# Designing a nanobody against TusB

A tyrosine, with its broad ring and hydrogen-bonding tip, sits on a helix of the sulfurtransferase complex subunit TusB from a Candidatus Bathyarchaeota archaeon. Beside it lie an aspartate and a stretch of hydrophobic side chains. This surface is the target for our nanobody binder.

Target sequence: MKLIVLNTHDKDILEKTMNSKADLLLMQDAVLFCNNGRKDAPEFGDRKVYALKVDMEKRGLSNRMVDGIELIDYDGMVDLLFSEYTVVNL

Starting nanobody: DVQLQESGGGLVQAGGSLRLSCAASGSILSFLIMGWWRQAPGKEREFVARILNETDTRLADSVKGRFTISIDSAENTLALQMNRLKPEDTAVYYCFAFGNHPYWGQGTQVTVSS

In silico complex, binder last:
Amino acid sequence: MKLIVLNTHDKDILEKTMNSKADLLLMQDAVLFCNNGRKDAPEFGDRKVYALKVDMEKRGLSNRMVDGIELIDYDGMVDLLFSEYTVVNL
Amino acid sequence: DVQLQESGGGLVQAGGSLRLSCAASGSILSFLIMGWWRQAPGKEREFVARILNETDTRLADSVKGRFTISIDSAENTLALQMNRLKPEDTAVYYCFAFGNHPYWGQGTQVTVSS
């Protein structure tokens, strides 16, 4: 399984991930893609999307999250990085 | 590109101690997570210890009370102090660092004889 880690709120970078069918780990500013209050929220399709809980909390997004996102803490992120995933770069 | 180099492995008697070090080619303070994994022959890699933001540590249950993970910012190294070693601790130990991409060292062999 492939995993792409995103840390910026950059739509061009997110669009590039659509070709790989990789699952996503969102951290830092990339968690802004999870904001359900935005009209231009991206569609993730069938991909599994994880978001770092502390980054969501820092940006006030815990109660504004789009459906289907799995919140993880730092230990959950470590488990993900050492799971069956291969982390790939764009 | 980050380079990680482990050192400090070797052969030790059960009950003994070893200290592993991991040197990074860049500042280790730039990483969110650093840690140690191990792999025994014929087994999957398993988590040993990680340190988050230089101070928040977690160890696997099998090593709690025996191992300590720390960062030495003056030496720019991650360390794993291993005390009261057991034969089941025998493995290749890998250093790990993560900021926005995972980096792994080549590993250092630890062998604990009875």

Every structure here, and every gain, loss or tie, is estimated by computation rather than measured. Residues are numbered sequentially along each chain, not by an antibody scheme. Each mutant changes the nanobody and is compared with the current lead, initially the starting design.

1. Gly99Gln adds a side chain in CDR3, where the glycine only grazes the target's Met27. Predicted affinity is about the same, so the lead stays. The glutamine brushes the target's Met27 and Gln28, apparently too lightly to matter.

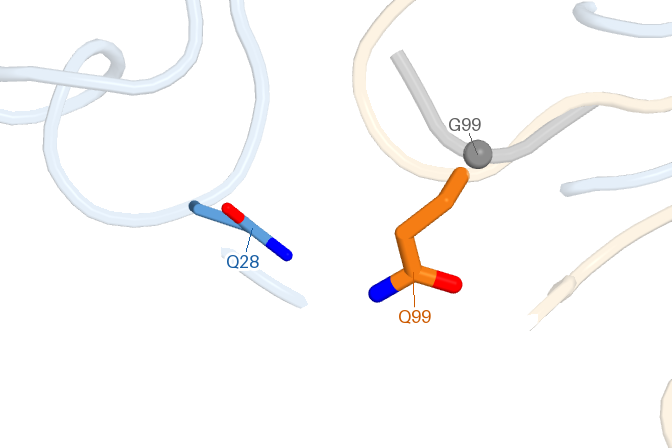
Gly99Gln near the target's Gln28, with the old residue gray, the new one orange and target residues blue. These views use one predicted model apiece and draw its polar contacts as dashes; the description keeps to bonds found in a majority of the models.

2. Leu52Asn + His101Gly replaces a CDR2 leucine resting on the target's Tyr74 and a CDR3 histidine hydrogen-bonded to the target's Asn89. The calculation disfavors the pair. The mutant cannot be placed reliably, and the cost could come from the lost hydrophobic contact, the lost hydrogen bond or both.

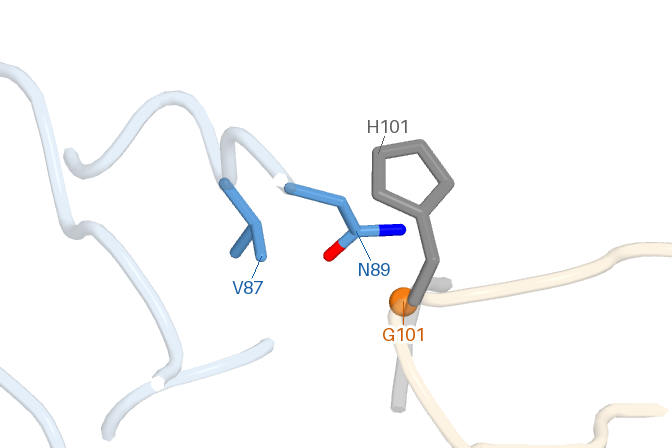
His101Gly beside the target's Val87 and Asn89.

3. Arg50Gln + Arg58Lys + Phe96Met alters both CDR2 arginines that form salt bridges with the target's Asp75, plus a CDR3 ring lying against the target's Phe82. This mutant is predicted to bind worse. Its position is uncertain, but removing a positive charge and an aromatic contact together is a plausible explanation.

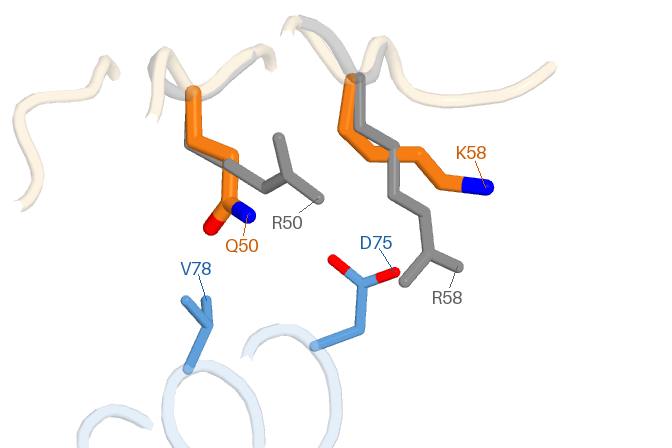
Arg58Lys and Arg50Gln overlaid on the lead's pose, with the target's Asp75 and Val78.

4. Arg50Lys changes a single partner of the target's Asp75 while keeping its charge. The result is inferior by the score, with no dependable binding geometry. Charge alone seems insufficient here: arginine reaches farther than lysine, and its flat guanidinium group can donate more hydrogen bonds to a carboxylate.

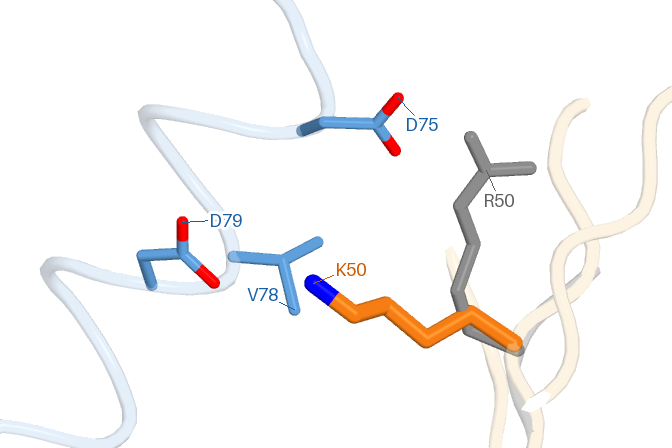
Arg50Lys overlaid on the lead's pose, near the target's Asp75, Val78 and Asp79.

5. Phe98Leu shrinks a CDR3 residue nestled among the target's Val5, Met27, Met77 and Leu81. The calculation shows no clear preference. Leucine keeps only the methionine contacts, but the nanobody shifts, bringing its framework Phe47 against the target's Val78 and its Arg45 to the target's Ser83 backbone. These gains may offset the losses.

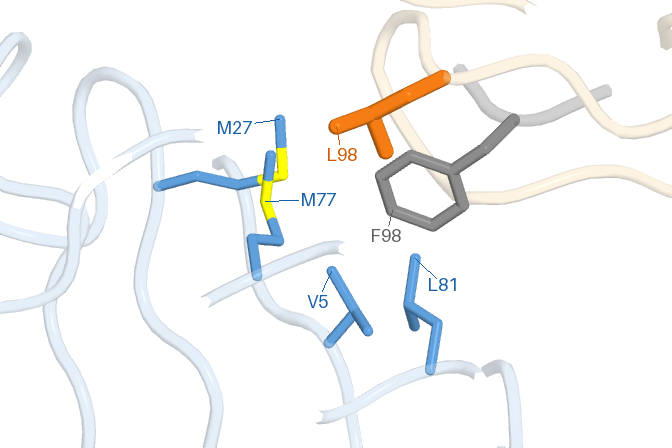
Phe98Leu among the target's Val5, Met27, Met77 and Leu81.

6. Leu52Asn + Asn53Arg + His101Gly revisits the residues touching the target's Tyr74 and Asn89, and also changes a CDR2 asparagine with no regular partner. By the model, this mutant is less likely to bind. No convincing complex emerges, so the added arginine does not rescue the pair from mutant 2.

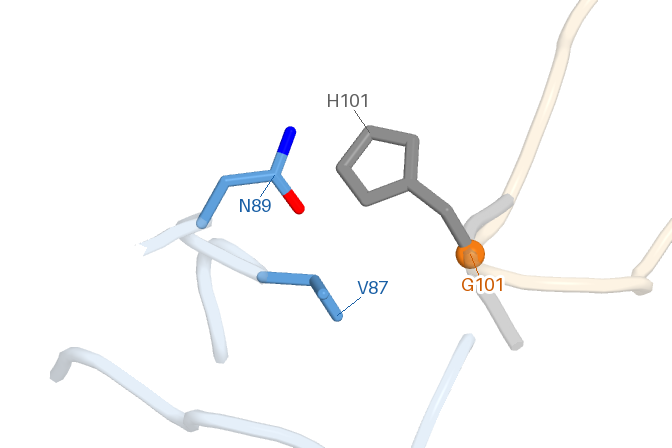
His101Gly overlaid on the lead's pose, beside the target's Val87 and Asn89.

7. Pro102Phe puts a large ring in CDR3, where proline leans on the target's Val87. Predicted binding is essentially unchanged. In a shifted pose, the ring reaches the target's Met77 and Leu81, and its backbone hydrogen-bonds to the target's Asn89. The nanobody's Phe98 meanwhile leaves the target's Val5, suggesting an even trade.

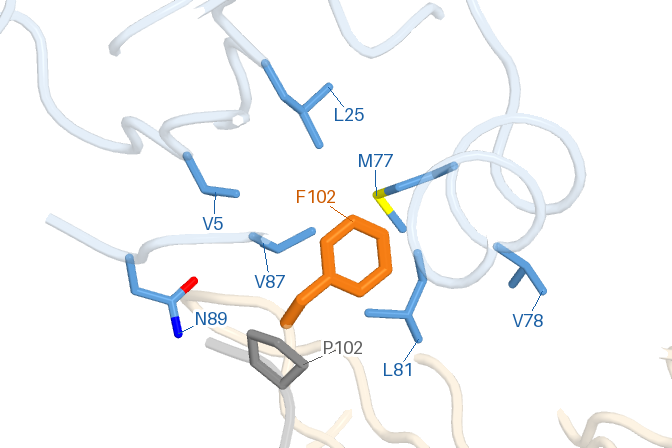
Pro102Phe with the target's Met77, Leu81, Val87 and Asn89.

8. Arg58Lys + Pro102Leu changes a salt-bridge partner of the target's Asp75 and the proline against the target's Val87. The score is about level. Lys58 loses steady contact as the nanobody moves, while Leu102 meets the target's Leu81 and Val87 and makes a backbone hydrogen bond to Asn89. One change may be compensating for the other.

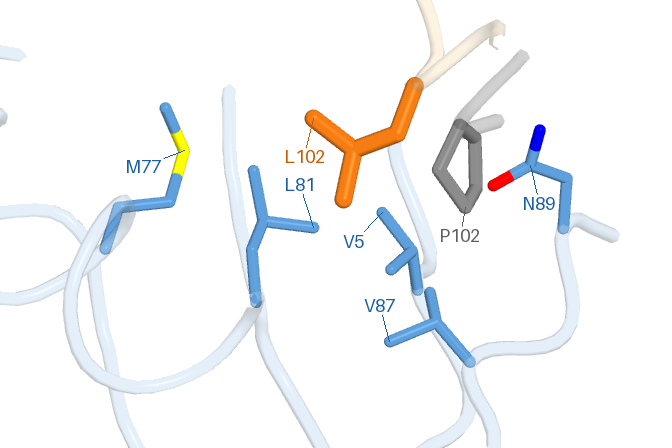
Pro102Leu with the target's Leu81, Val87 and Asn89.

9. Ile33Leu moves a branch point in the CDR1 side chain that covers the target's Met77 and Val78. The model rates it much like the lead. Leucine keeps Val78 and swaps Met77 for the target's Tyr74, while the nanobody's Leu32 and Trp104 lose contacts. Packing appears to be redistributed without a net gain.

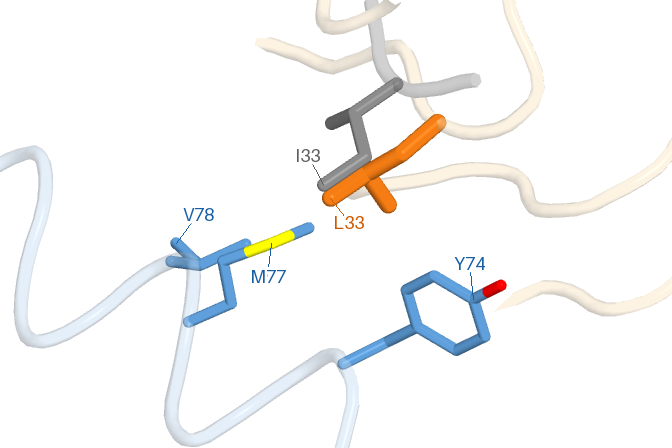
Ile33Leu beside the target's Tyr74, Met77 and Val78.

10. Leu52Val shortens the CDR2 side chain lying against the target's Tyr74. The calculation favors it, and it becomes the current lead. Valine still touches the same ring, so the contacts do not explain the gain. A more compact side chain may simply fit better.

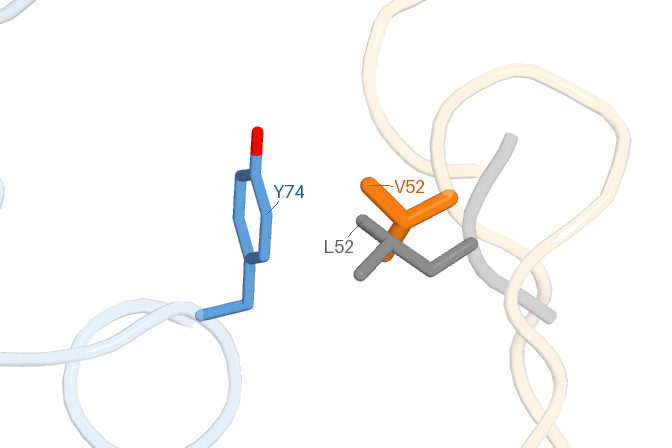
Leu52Val against the target's Tyr74.

11. Phe98Tyr adds a hydroxyl to the ring surrounded by the target's Val5, Met27, Met77 and Leu81. Predicted affinity is lower, and the pose becomes uncertain. Burying a hydroxyl without a partner is costly, which may be the problem in this lead's arrangement.

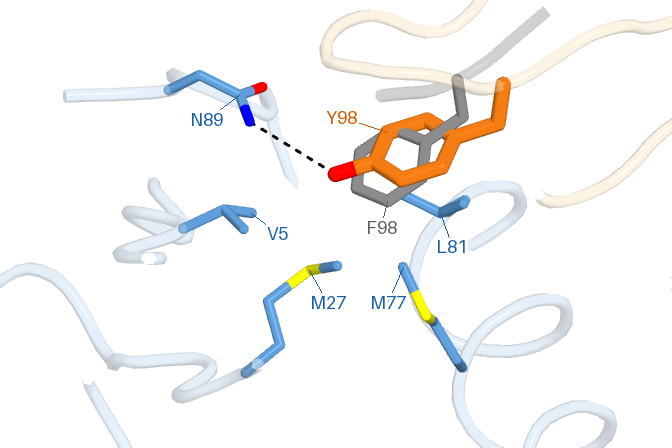
Phe98Tyr with the target's Val5, Met27, Met77, Leu81 and Asn89.

12. Arg58Leu + Phe96His removes a salt bridge to the target's Asp75 and places a smaller, more polar ring where phenylalanine meets the target's Phe82. The mutant is predicted to bind far worse. With no trustworthy pose, neither substitution can be singled out, though each probably suits its former partner less well.

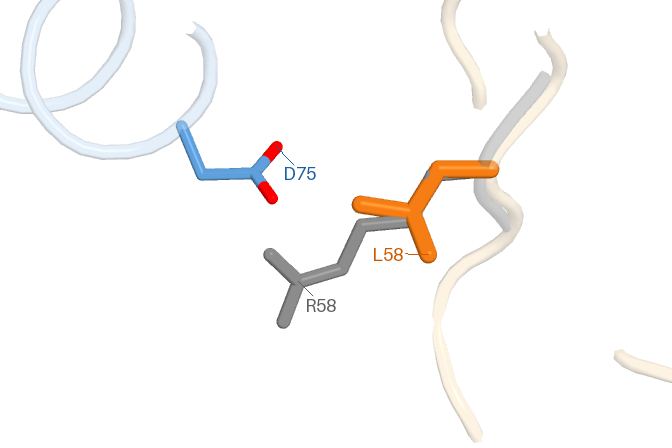
Arg58Leu overlaid on the lead's pose, near the target's Asp75.

13. Leu32Asp + Asn53Arg + Phe98Tyr changes a CDR1 leucine touching the target's Tyr74, an asparagine now hydrogen-bonded to that tyrosine, and the ring in the hydrophobic patch. The trio is superior by the score and takes the lead. The nanobody shifts, and Asp32 has no steady partner. Arg53 lies along Tyr74 and forms a salt bridge with the target's Asp55, despite the target's positive Lys58 nearby. Tyr98 now contacts the target's Leu81, Phe82 and Val87 and hydrogen-bonds to its Asn89. Since Phe98Tyr alone was disfavored, its companions probably enable a pose that accommodates the hydroxyl.

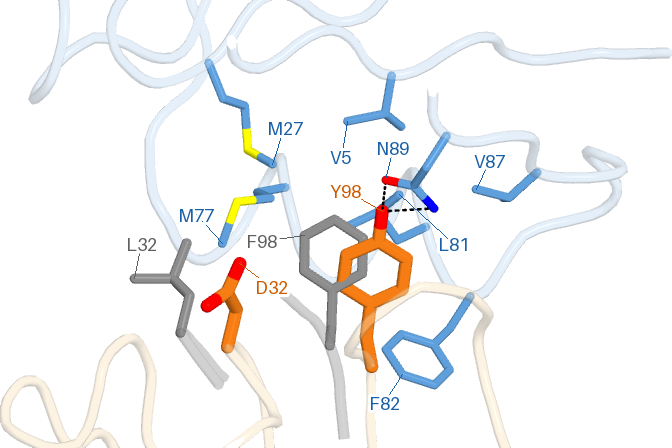
Phe98Tyr and Leu32Asp, with target residues including Met77, Leu81, Phe82, Val87 and Asn89.

14. Val52Asn + Pro102Lys replaces a valine touching the target's Tyr74 and Met77 and a proline touching its Phe82 and Val87. Predicted affinity is higher, and both substitutions are carried forward. Asn52 stays against Tyr74, to which the nanobody's Arg53 adds a hydrogen bond. Lys102 rests on the target's Leu81 and hydrogen-bonds to its backbone. Lysine's greasy stem and polar tip may suit this spot, although its contribution is not isolated.

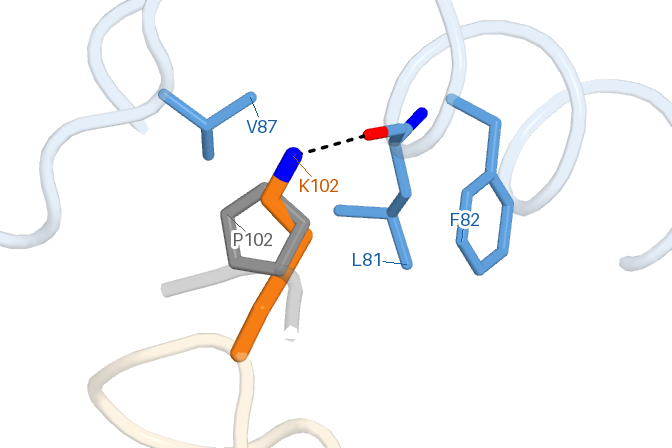
Pro102Lys beside the target's Leu81, Phe82 and Val87.

15. Arg53Met + Lys102Trp exchanges the arginine engaging the target's Asp55 and Tyr74, and the lysine bonded to its Leu81, for hydrophobic residues. The calculation strongly disfavors this. Met53 finds no lasting contact, and Trp102 touches Leu81 without the hydrogen bond. As the pose shifts, the nanobody's Tyr98 and Gly99 also lose their bonds to the target's Asn89. New packing elsewhere apparently cannot replace these polar links.

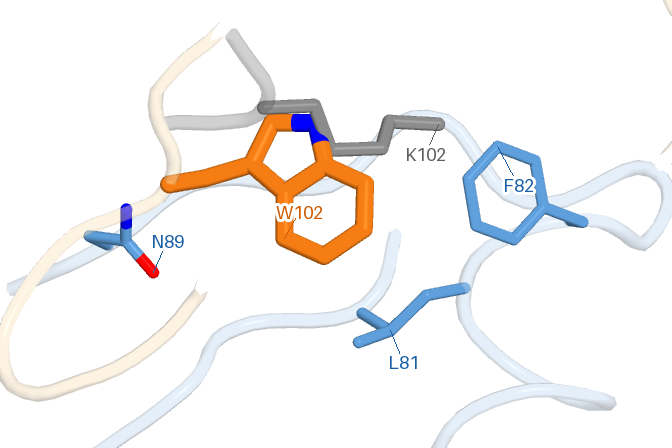
Lys102Trp with the target's Leu81, Phe82 and Asn89.

16. Asn52Phe + Gly99Tyr introduces rings at the asparagine beside the target's Tyr74 and the glycine whose backbone bonds to the target's Asn89. The mutant is much less likely to bind, by the model. Phe52 still touches Tyr74, but the nanobody's Arg53 loses its hydrogen bond there, and Tyr99 holds no steady contact. Extra bulk at either position may disturb the fit.

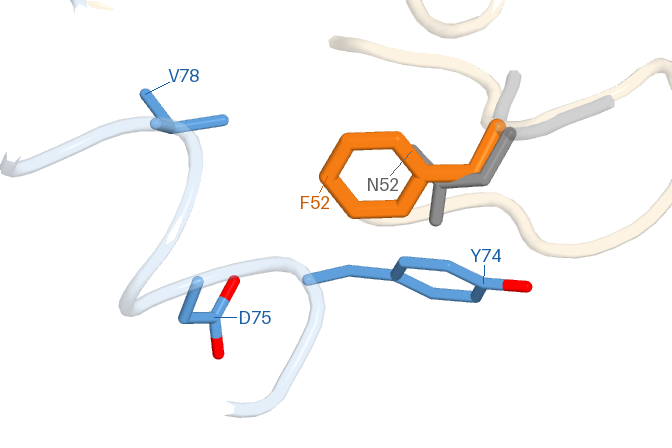
Asn52Phe near the target's Tyr74, Asp75 and Val78.

17. Arg53Ile + Asp56Ser changes the arginine engaging the target's Asp55 and Tyr74, along with a CDR2 aspartate that only skims that tyrosine. Predicted affinity is far lower, and no reliable pose remains. Isoleucine cannot form a salt bridge, and the parallel with mutant 15 points toward the missing arginine.

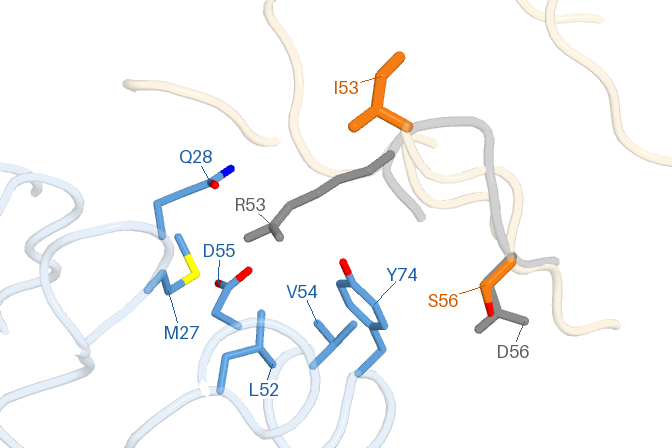
Arg53Ile and Asp56Ser overlaid on the lead's pose, with target residues including Gln28, Asp55 and Tyr74.

18. Asp56Ser + Arg58Lys pairs the same change near the target's Tyr74 with a different positive residue facing its Asp75. This mutant is predicted to bind better and becomes the current lead. Ser56 remains peripheral, while Lys58 keeps the salt bridge and also nestles against Asp75. The nanobody's Ile33 contact and Arg53 hydrogen bond with Tyr74 are lost. Removing a negative charge near an acidic patch may help, and serine's presence here further implicates Arg53Ile in mutant 17.

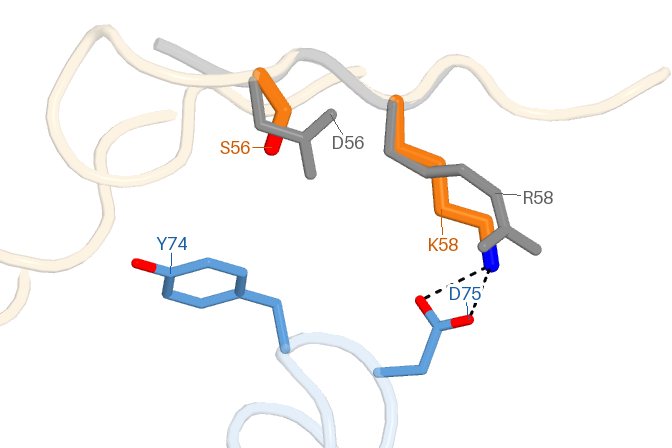
Arg58Lys and Asp56Ser beside the target's Tyr74 and Asp75.

19. Ile33Val + Glu54Gly + His101Gly trims the residue covering the target's Met77 and Val78, plus CDR2 and CDR3 side chains that lack steady contacts in this lead. The score is roughly unchanged, so none is kept. Val33 preserves both contacts and Gly101 grazes the target's Asn89, though the nanobody's Tyr98 loses the target's Met77. The trimmed atoms seem to contribute little.

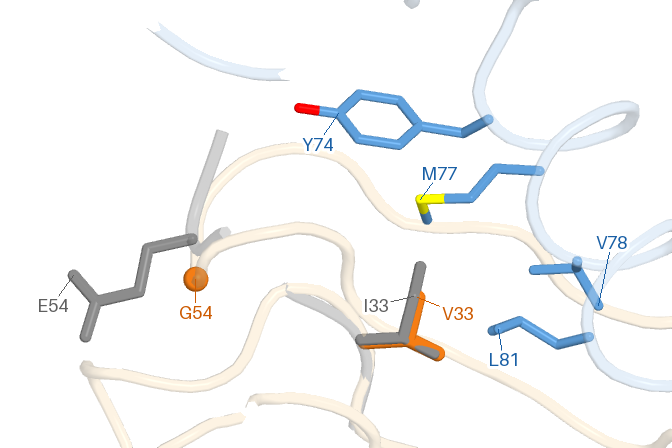
Ile33Val and Glu54Gly, with the target's Tyr74, Met77, Val78 and Leu81.

The best design overall is mutant 18, which carries Leu32Asp + Leu52Asn + Asn53Arg + Asp56Ser + Arg58Lys + Phe98Tyr + Pro102Lys relative to the start. It is predicted to bind far better than the starting nanobody, with a confidently modelled interface.

Final nanobody: DVQLQESGGGLVQAGGSLRLSCAASGSILSFDIMGWWRQAPGKEREFVARINRETSTKLADSVKGRFTISIDSAENTLALQMNRLKPEDTAVYYCFAYGNHKYWGQGTQVTVSS

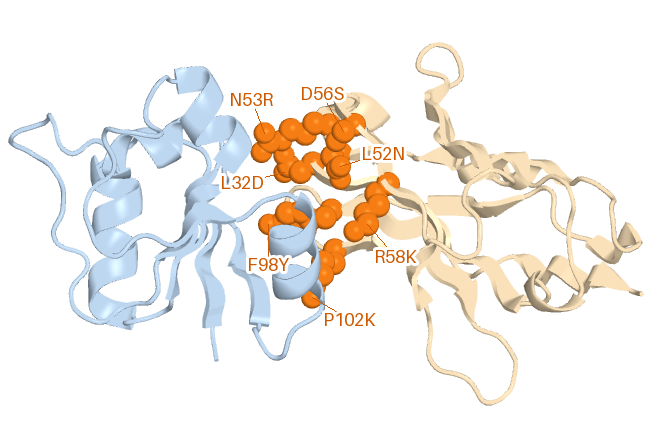
The final complex, with the target pale blue, the nanobody pale orange and side chains that differ from the start as orange spheres.

The predictions favor a binder that covers this target's hydrophobic surface and meets its polar groups with matching partners. In the final design, the nanobody's Ile33 covers the target's Met77 and Val78, and leucine or valine also seems acceptable at that position. The nanobody's Trp37, Phe96 and Trp104 gather aromatic rings around the target's Phe82. Its Tyr98 spans the target's Met77, Leu81 and Val87 and, like the Gly99 backbone, hydrogen-bonds to the target's Asn89. That tyrosine is favored only alongside the changes at nanobody positions 32 and 53.

The target's aspartates call for positive charge. The calculations prefer arginine at nanobody position 50 and accept arginine or lysine at 58, both facing the target's Asp75, while the nanobody's Arg53 pairs with the target's Asp55. A compact residue at nanobody position 52 suits the target's Tyr74, and lysine at 102 offers both packing and a hydrogen bond to the target's Leu81.

The changes to avoid, by these predictions, are lysine at nanobody position 50, uncharged replacements for its salt-bridging residues, and bulky rings at 52 and 99 together. Much of this evidence comes from combined substitutions, so each preference is best read in the context of its neighbors.